Client: The target is a phasin domain-containing protein: MYTEFFKTFSDQTEKNFEPYIKFNKLVTKNVEVLTELQLNAIRTYSELGLAQMKAASEIKDVTSLTAFNSQQLGVLNKLSQQMMDDSKKLQNIAKEFKDDVEKLASENLKTVTPA

The starting minibinder is: DKVKEDIDELMEVTEESAKADQKFKKLIQKQIKEAEKNGPGGLSPSFFSSILSEMFKYKMLVFKKIFKIFRRLLENN

This is the structural model for those sequences.
């Protein structure tokens, strides 16, 4: 009787499926964040490229040529900043994922119930 | 061990991405200085198109590598 209760209690507290569910949720969350970042990057590059193409079509004199060249330099500067911001976000995603995986491993030793 | 290897690869890919972005930033800063020195001439259209295309291709490659790592993490074997 009491041995079977301890065995049943031990088996019930060994919820092996919960760590896999939490891990998959963690990976899926990071994929979602990464997807949003990629879509934002595609949108930004496309919008800047389109804006530059429109500016080129409006060149008709020295004034509009000067404005086009100034905009061209601004677009490249903005792109370089966007790339660096995105790389920082990617590094943060990697770091947070590592930390969260380590935390999940610690929680397995404590048999923590998911929220 | 496979999870640790994938995390190590993730950290490496993101760091290489940051290094490459610094390279692009330096190239762009050099072009800005040349444009200021030469007056309103600006960048050649072929250089602008080339750098924009290369930046886009590189960034999409980085995303592809990171998605591949996460895909492997979802595989239990």
């Amino acid at each position: 009787m009491y041995t079977e209760f301890f065995k049943t209690f031990s088996d019930q507290t060994e919820k092996n499926f919960e760590p896999y569910i939490k891990f998959n949720k963690l990976v899926t969350k990071n994929v979602e964040v990464l997807t949003e970042l990629q879509l934002n990057a595609i949108r930004t590059y496309s919008e800047l490229g389109l804006a530059q193409m429109k500016a080129a079509s409006e060149i008709k004199d020295v004034t509009s040529l000067t404005a086009f060249n100034s905009q061209q330099l601004g677009v490249l500067n903005k792109l370089s900043q966007q790339m660096m911001d995105d790389s920082k976000k990617l590094q943060n995603i990697a770091k947070e994922f590592k930390d969260d995986v380590e935390k999940l491993a610690s929680e397995n030793l404590k048999t923590v119930t998911p929220a | 061990d496979k999870v640790k290897e994938d995390i190590d690869e993730l950290m490496e890919v993101t760091e290489e991405s940051a290094k490459a972005d610094q390279k692009f930033k330096k190239l762009i800063q050099k072009q800005i200085k040349e444009a200021e020195k030469n007056g309103p001439g600006g960048l050649s259209p072929s250089f602008f198109s080339s750098i924009l295309s290369e930046m886009f291709k590189y960034k999409m490659l980085v995303f592809k590598k990171i998605f591949k790592i996460f895909r492997r993490l979802l595989e239990n074997n």

Consultant: All structures and outcomes here are computed predictions, not measurements, and real binding may differ.

Client: What do binder mutations T14->V and L43->P do? T14 touches target L90, Q91 and A94; L43, in the loop between the helices, touches target Q72 and L73.

Consultant: The mutant comes out behind. V14 keeps its partners and P43's backbone hydrogen-bonds to target Q72, but binder S17 loses its bond to target S87. Proline may strain the loop.

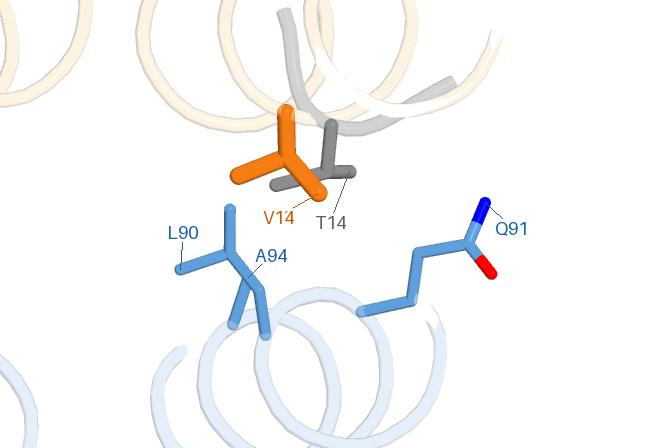
T14->V beside target L90, Q91 and A94, with the old side chain gray, the new orange and target residues blue. Dashes in these pictures mark polar contacts in a single prediction; the text goes by what most predictions agree on, which may be fewer bonds.

Client: And T14->V, L43->I and F48->P? F48, in helix 2, meets target Q52, Q72, V75 and L76.

Consultant: Far behind in the prediction, with no reliable placement. Proline removes the aromatic ring and probably disturbs the helix.

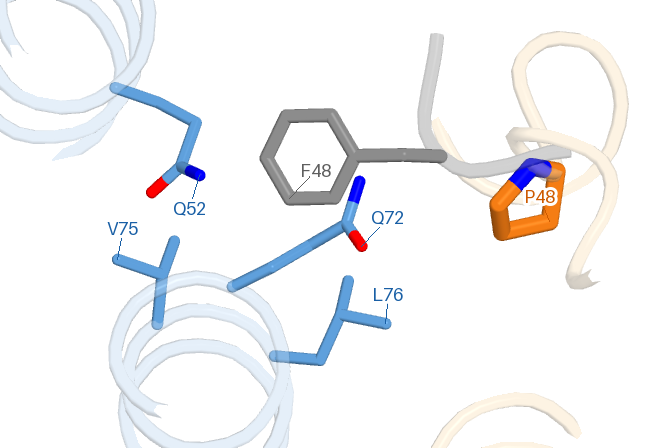
F48->P, overlaid on the parent's pose, with target Q52, Q72, V75 and L76.

Client: What about K25->W, L43->S and K59->W? K25 touches target S80 and M84; K59 touches target Y45 and M83 and hydrogen-bonds to S87.

Consultant: This one falls behind. Both tryptophans find contacts, but K59's bond disappears and S43 only grazes the target. Added bulk apparently cannot compensate.

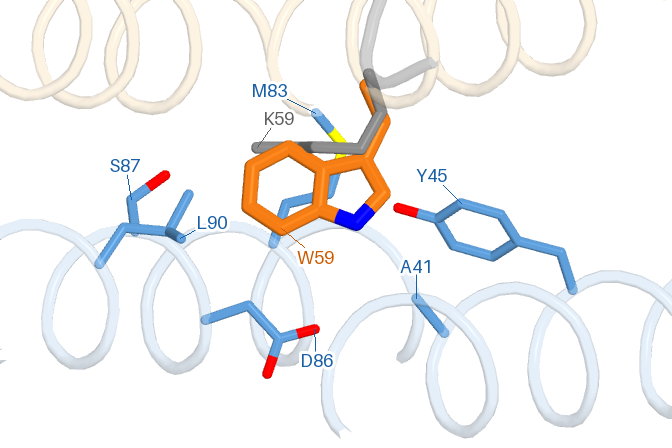
K59->W among target Y45, M83, D86, S87 and L90.

Client: How about L52->F and F67->Y in helix 2? L52 touches target L79; F67 meets target V31, L34, T35 and Q38.

Consultant: The pair comes out ahead, giving a new parent sequence. F52 adds target G49, while Y67 keeps the ring's contacts and hydrogen-bonds to target T35 and Q38. Tyrosine seems suited to this partly polar patch.

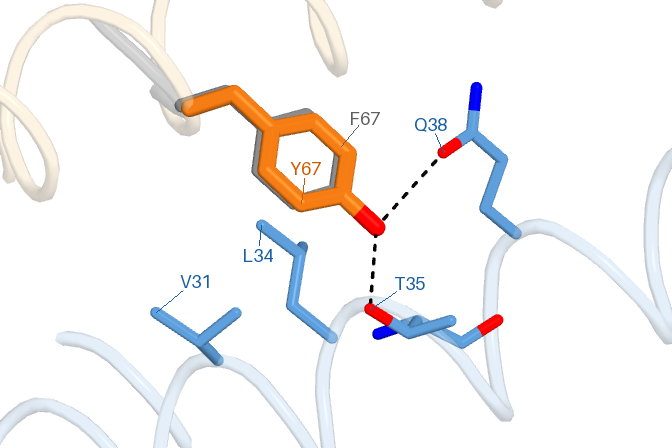
F67->Y with target V31, L34, T35 and Q38.

Client: Then D21->W, F63->S and Y67->H? D21 touches target M83 and hydrogen-bonds to S87; F63 lies against target L34, L37, Q38 and A41.

Consultant: The prediction puts it far behind, without a dependable pose. Shrinking two central aromatics while enlarging position 21 probably spoils the fit.

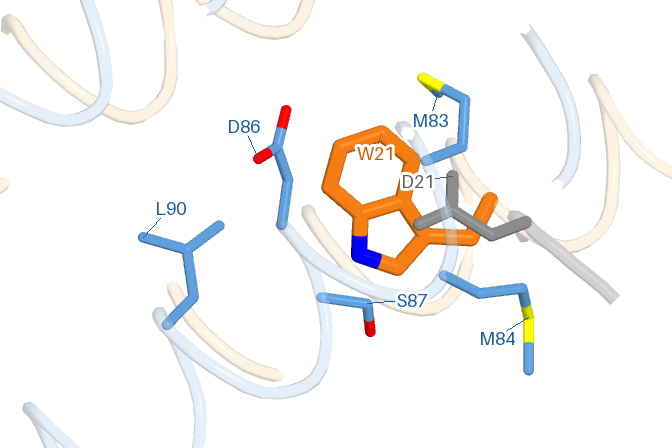
D21->W near target M83, M84 and S87.

Client: What of L10->R, I28->Y and L74->F? L10 touches target A94, I28 target L76, and L74 target N24 and V27.

Consultant: It lands far behind, although R10 and Y28 hydrogen-bond to target N30 and N77 respectively. F74 loses target V27, but the contacts don't explain so large a drop.

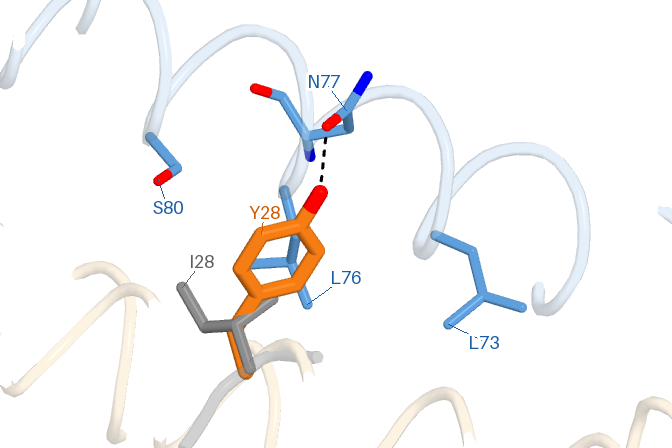
I28->Y beside target L76, N77 and S80.

Client: And A35->I, L43->K and I66->P? A35 grazes target L73, L43 touches target Q72, L73 and L76, and I66 meets target L34 and L90.

Consultant: Far behind the parent sequence. K43 trades its packing for a backbone bond to target N69, and P66 loses target L34. Proline likely distorts helix 2 too.

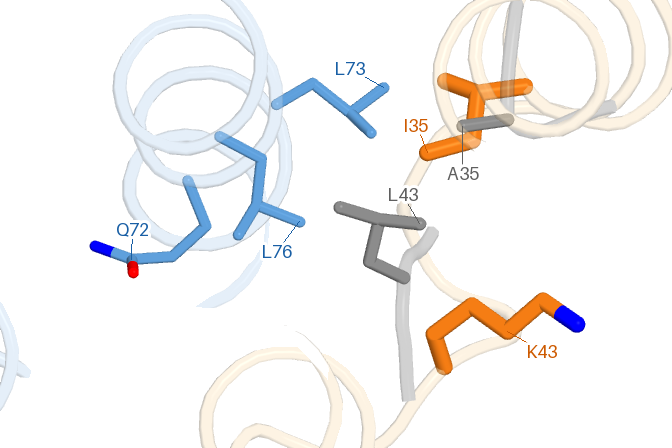
L43->K and A35->I with target Q72, L73 and L76.

Client: How do D21->G, A35->L and V62->M fare? D21 bonds to target S87; V62 only skims target L90.

Consultant: They come out far behind. D21's bond vanishes, and binder K59 loses target Y45, M83 and S87. The aspartate may help position that lysine, and glycine may loosen helix 1.

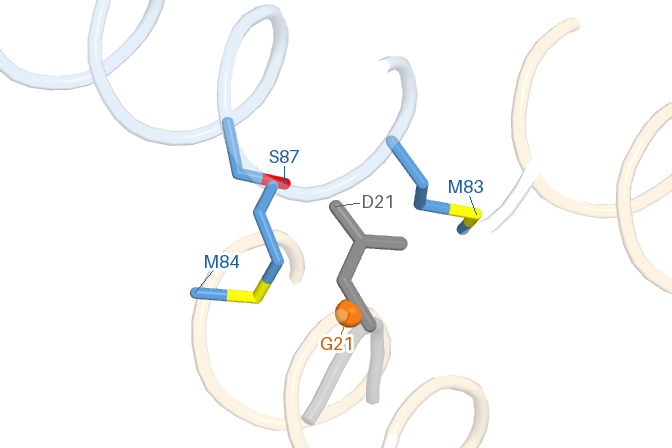
D21->G near target M83, M84 and S87.

Client: Suppose F48->P comes with G41->E? G41, in the loop, brushes target N69.

Consultant: That mutant ends up far behind, with no trustworthy pose. Both F48->P mutants behave this way, casting suspicion on the proline.

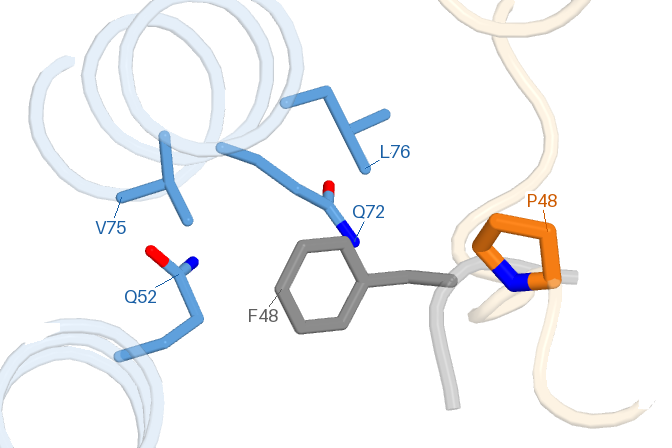
F48->P, superimposed on the parent's pose, beside target Q52, Q72, V75 and L76.

Client: And E15->Q with N77->Q? E15 grazes target Q91; the binder's terminal N77 touches target Y20 and F23 and hydrogen-bonds to N24.

Consultant: About level, so the parent sequence stays. Q77 retains only target F23, suggesting the other terminal contacts matter little.

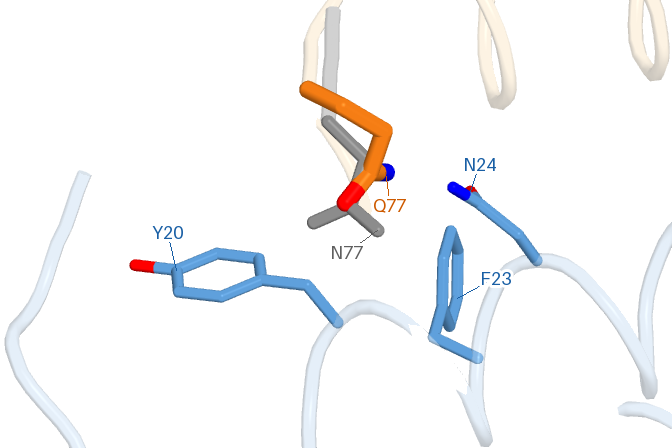
Binder N77->Q with target Y20, F23 and N24.

Client: What about I32->M, F48->Y and M55->Y? I32 touches target L73 and N77, F48 the patch around target L76, and M55 target L79, S80 and M83.

Consultant: Behind in the prediction. Y48 bonds to target L48's backbone, but Y55 keeps only target M83, and binder K59 loses target Y45 and M83. Tyrosine may crowd position 55.

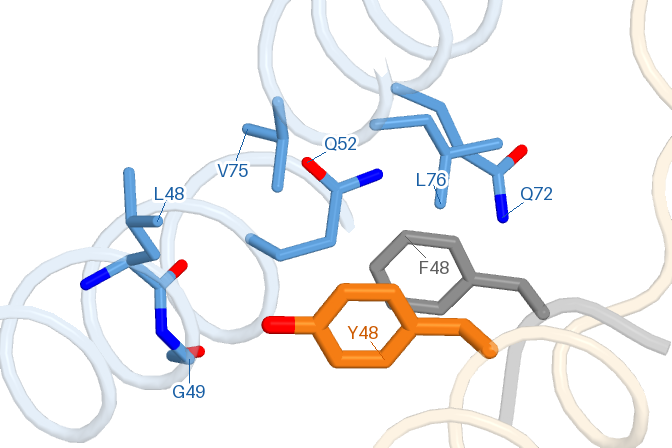
F48->Y among target L48, G49, Q52, V75 and L76.

Client: And A18->T with F63->L? A18 skims target S87 and Q91; F63 fills the site around target L37.

Consultant: This mutant falls far behind and cannot be placed reliably. As with serine, losing the ring at 63 is a plausible cause, though neither change is isolated.

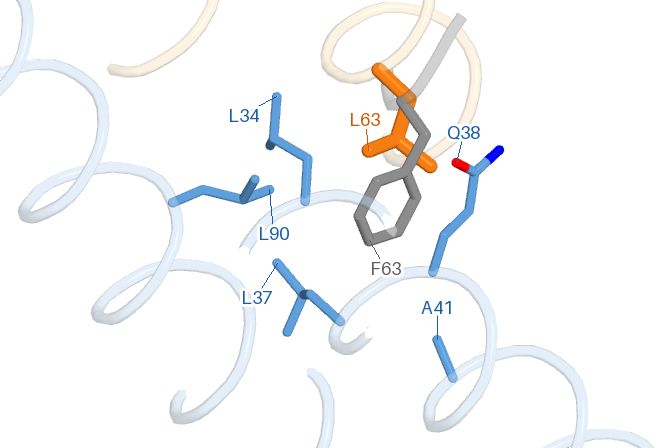
F63->L with target L34, L37, Q38 and A41.

Client: How about K59->I and Y67->R? K59 bonds to target S87, Y67 to target T35 and Q38.

Consultant: Far behind, and the pose is uncertain. Isoleucine lacks lysine's bonding group, and arginine probably replaces the ring's packing poorly.

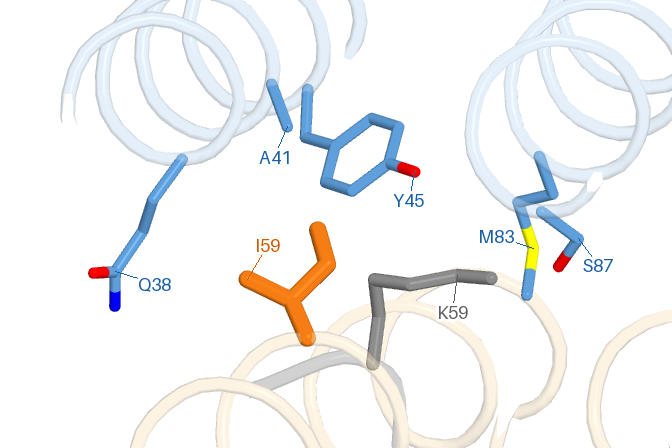
K59->I, overlaid on the parent's pose, with target Y45, M83 and S87.

Client: What of E15->K, Y58->H and Y67->F? E15 grazes target Q91, Y58 has no stable partner, and Y67 makes those same bonds.

Consultant: The trio comes out behind. K15 and H58 hardly engage, while F67 loses the hydrogen bonds and target V31, suggesting the hydroxyl matters.

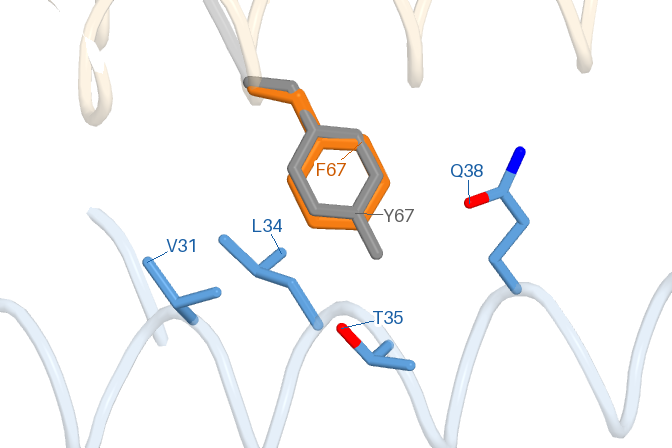
Y67->F beside target V31, L34, T35 and Q38.

Client: And T14->G with L74->A? T14 touches target L90 and Q91; L74 touches target N24 and V27.

Consultant: Roughly even, leaving the parent sequence unchanged. Both smaller residues keep only glancing contacts, so the original side chains seem dispensable.

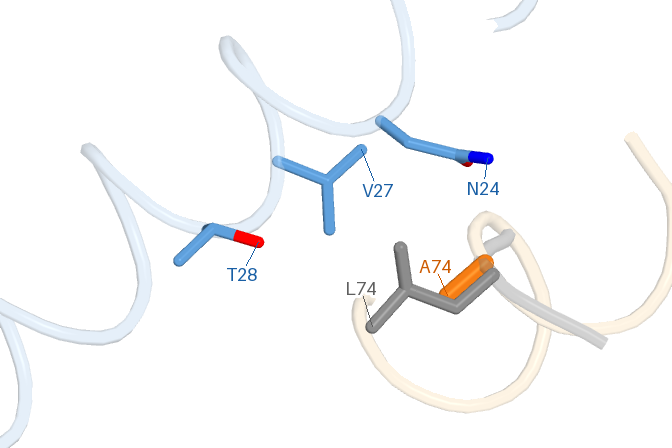
L74->A near target N24, V27 and T28.

Client: Then L43->Y and M60->R? L43 rests against target Q72, L73 and L76, and M60 against target I42 and Y45.

Consultant: The prediction places it behind. Y43 merely brushes target N69, and R60 has no stable partner. Lost hydrophobic packing is the likely cost.

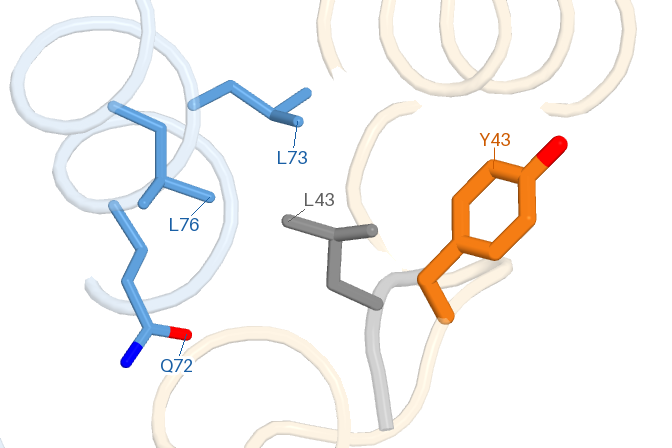
L43->Y with target Q72, L73 and L76.

Client: What about M11->L, S49->I and F63->Y? M11 touches target A94, S49 has no stable partner, and F63 meets target L34, L37, Q38 and A41.

Consultant: This comes out ahead, and all three enter the parent sequence. L11 keeps target A94, and I49 stays unengaged. Y63 reaches target L90 and hydrogen-bonds to target D86 and the backbone of L37 and Q38, making it the likeliest contributor.

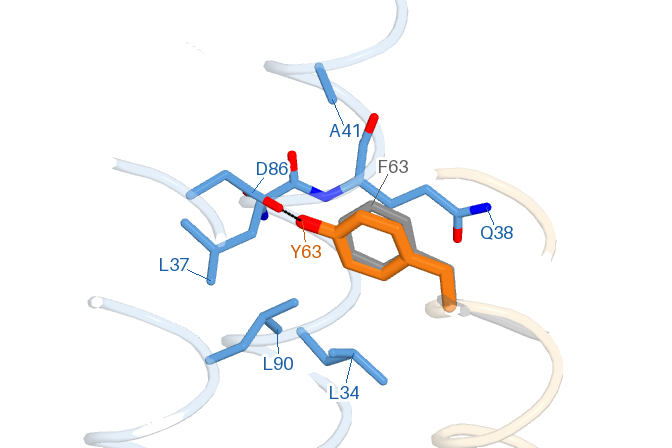
F63->Y among target L34, L37, Q38, D86 and L90.

Client: And G41->E, L43->I and L74->A? G41 brushes target N69, L43 now touches target L73, and L74 target N24 and V27.

Consultant: Ahead in the prediction, so all three are kept. E41 reaches target V62 and T66; I43 retains target L73 and bonds through its backbone to N69. A74 sheds contact, so the gain probably comes from the loop.

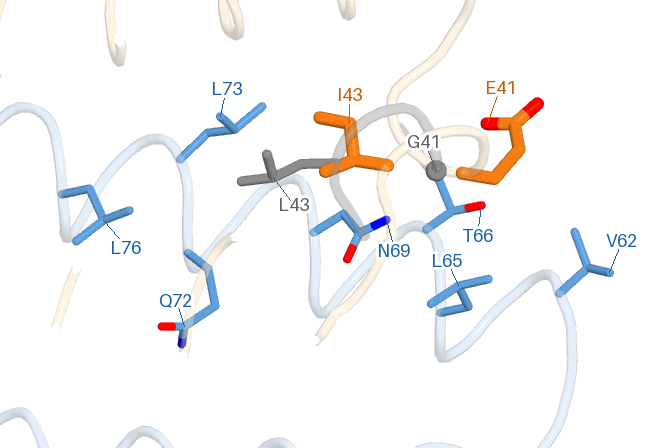
L43->I and G41->E with target V62, T66, N69 and L73.

Client: Which design is best overall?

Consultant: That one, far ahead of the start, with a confidently predicted interface. It carries M11->L, G41->E, L43->I, S49->I, L52->F, F63->Y, F67->Y and L74->A: DKVKEDIDELLEVTEESAKADQKFKKLIQKQIKEAEKNGPEGISPSFFISIFSEMFKYKMLVYKKIYKIFRRLAENN

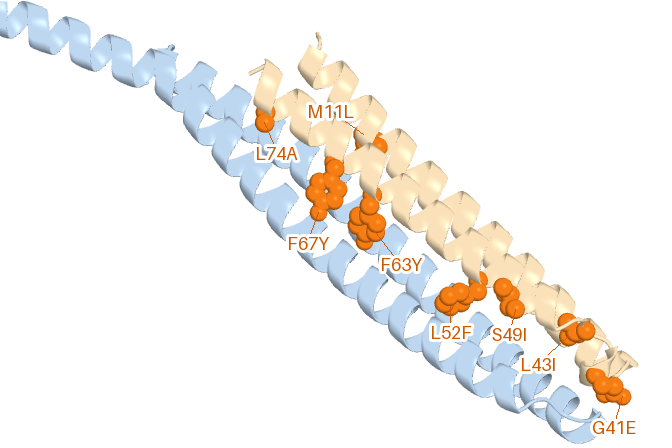
The final complex, with the target pale blue, the binder pale orange and changed side chains as orange spheres.

Client: What does this target want from a binder?

Consultant: The predictions favor a long hydrophobic face with well-placed polar groups. Binder helix 2 supplies much of it: F48 and F52 near target L76, M55 and M60 alongside, and I66 and F70 farther along. Tyrosines at 63 and 67 combine packing with hydrogen bonds to target D86, T35 and Q38. Binder S17, D21 and K59 bond to target S87, and K59 forms a salt bridge with target D86. The loop appears to prefer leucine or isoleucine at 43 and accepts glutamate at 41, while 14 and 74 tolerate small residues.

Because the mutations come in groups, individual credit remains an inference. Still, the predictions favor avoiding helical prolines at 48 and 66, non-aromatic residues at 63, positive charges at hydrophobic contacts, and replacement of D21 or K59.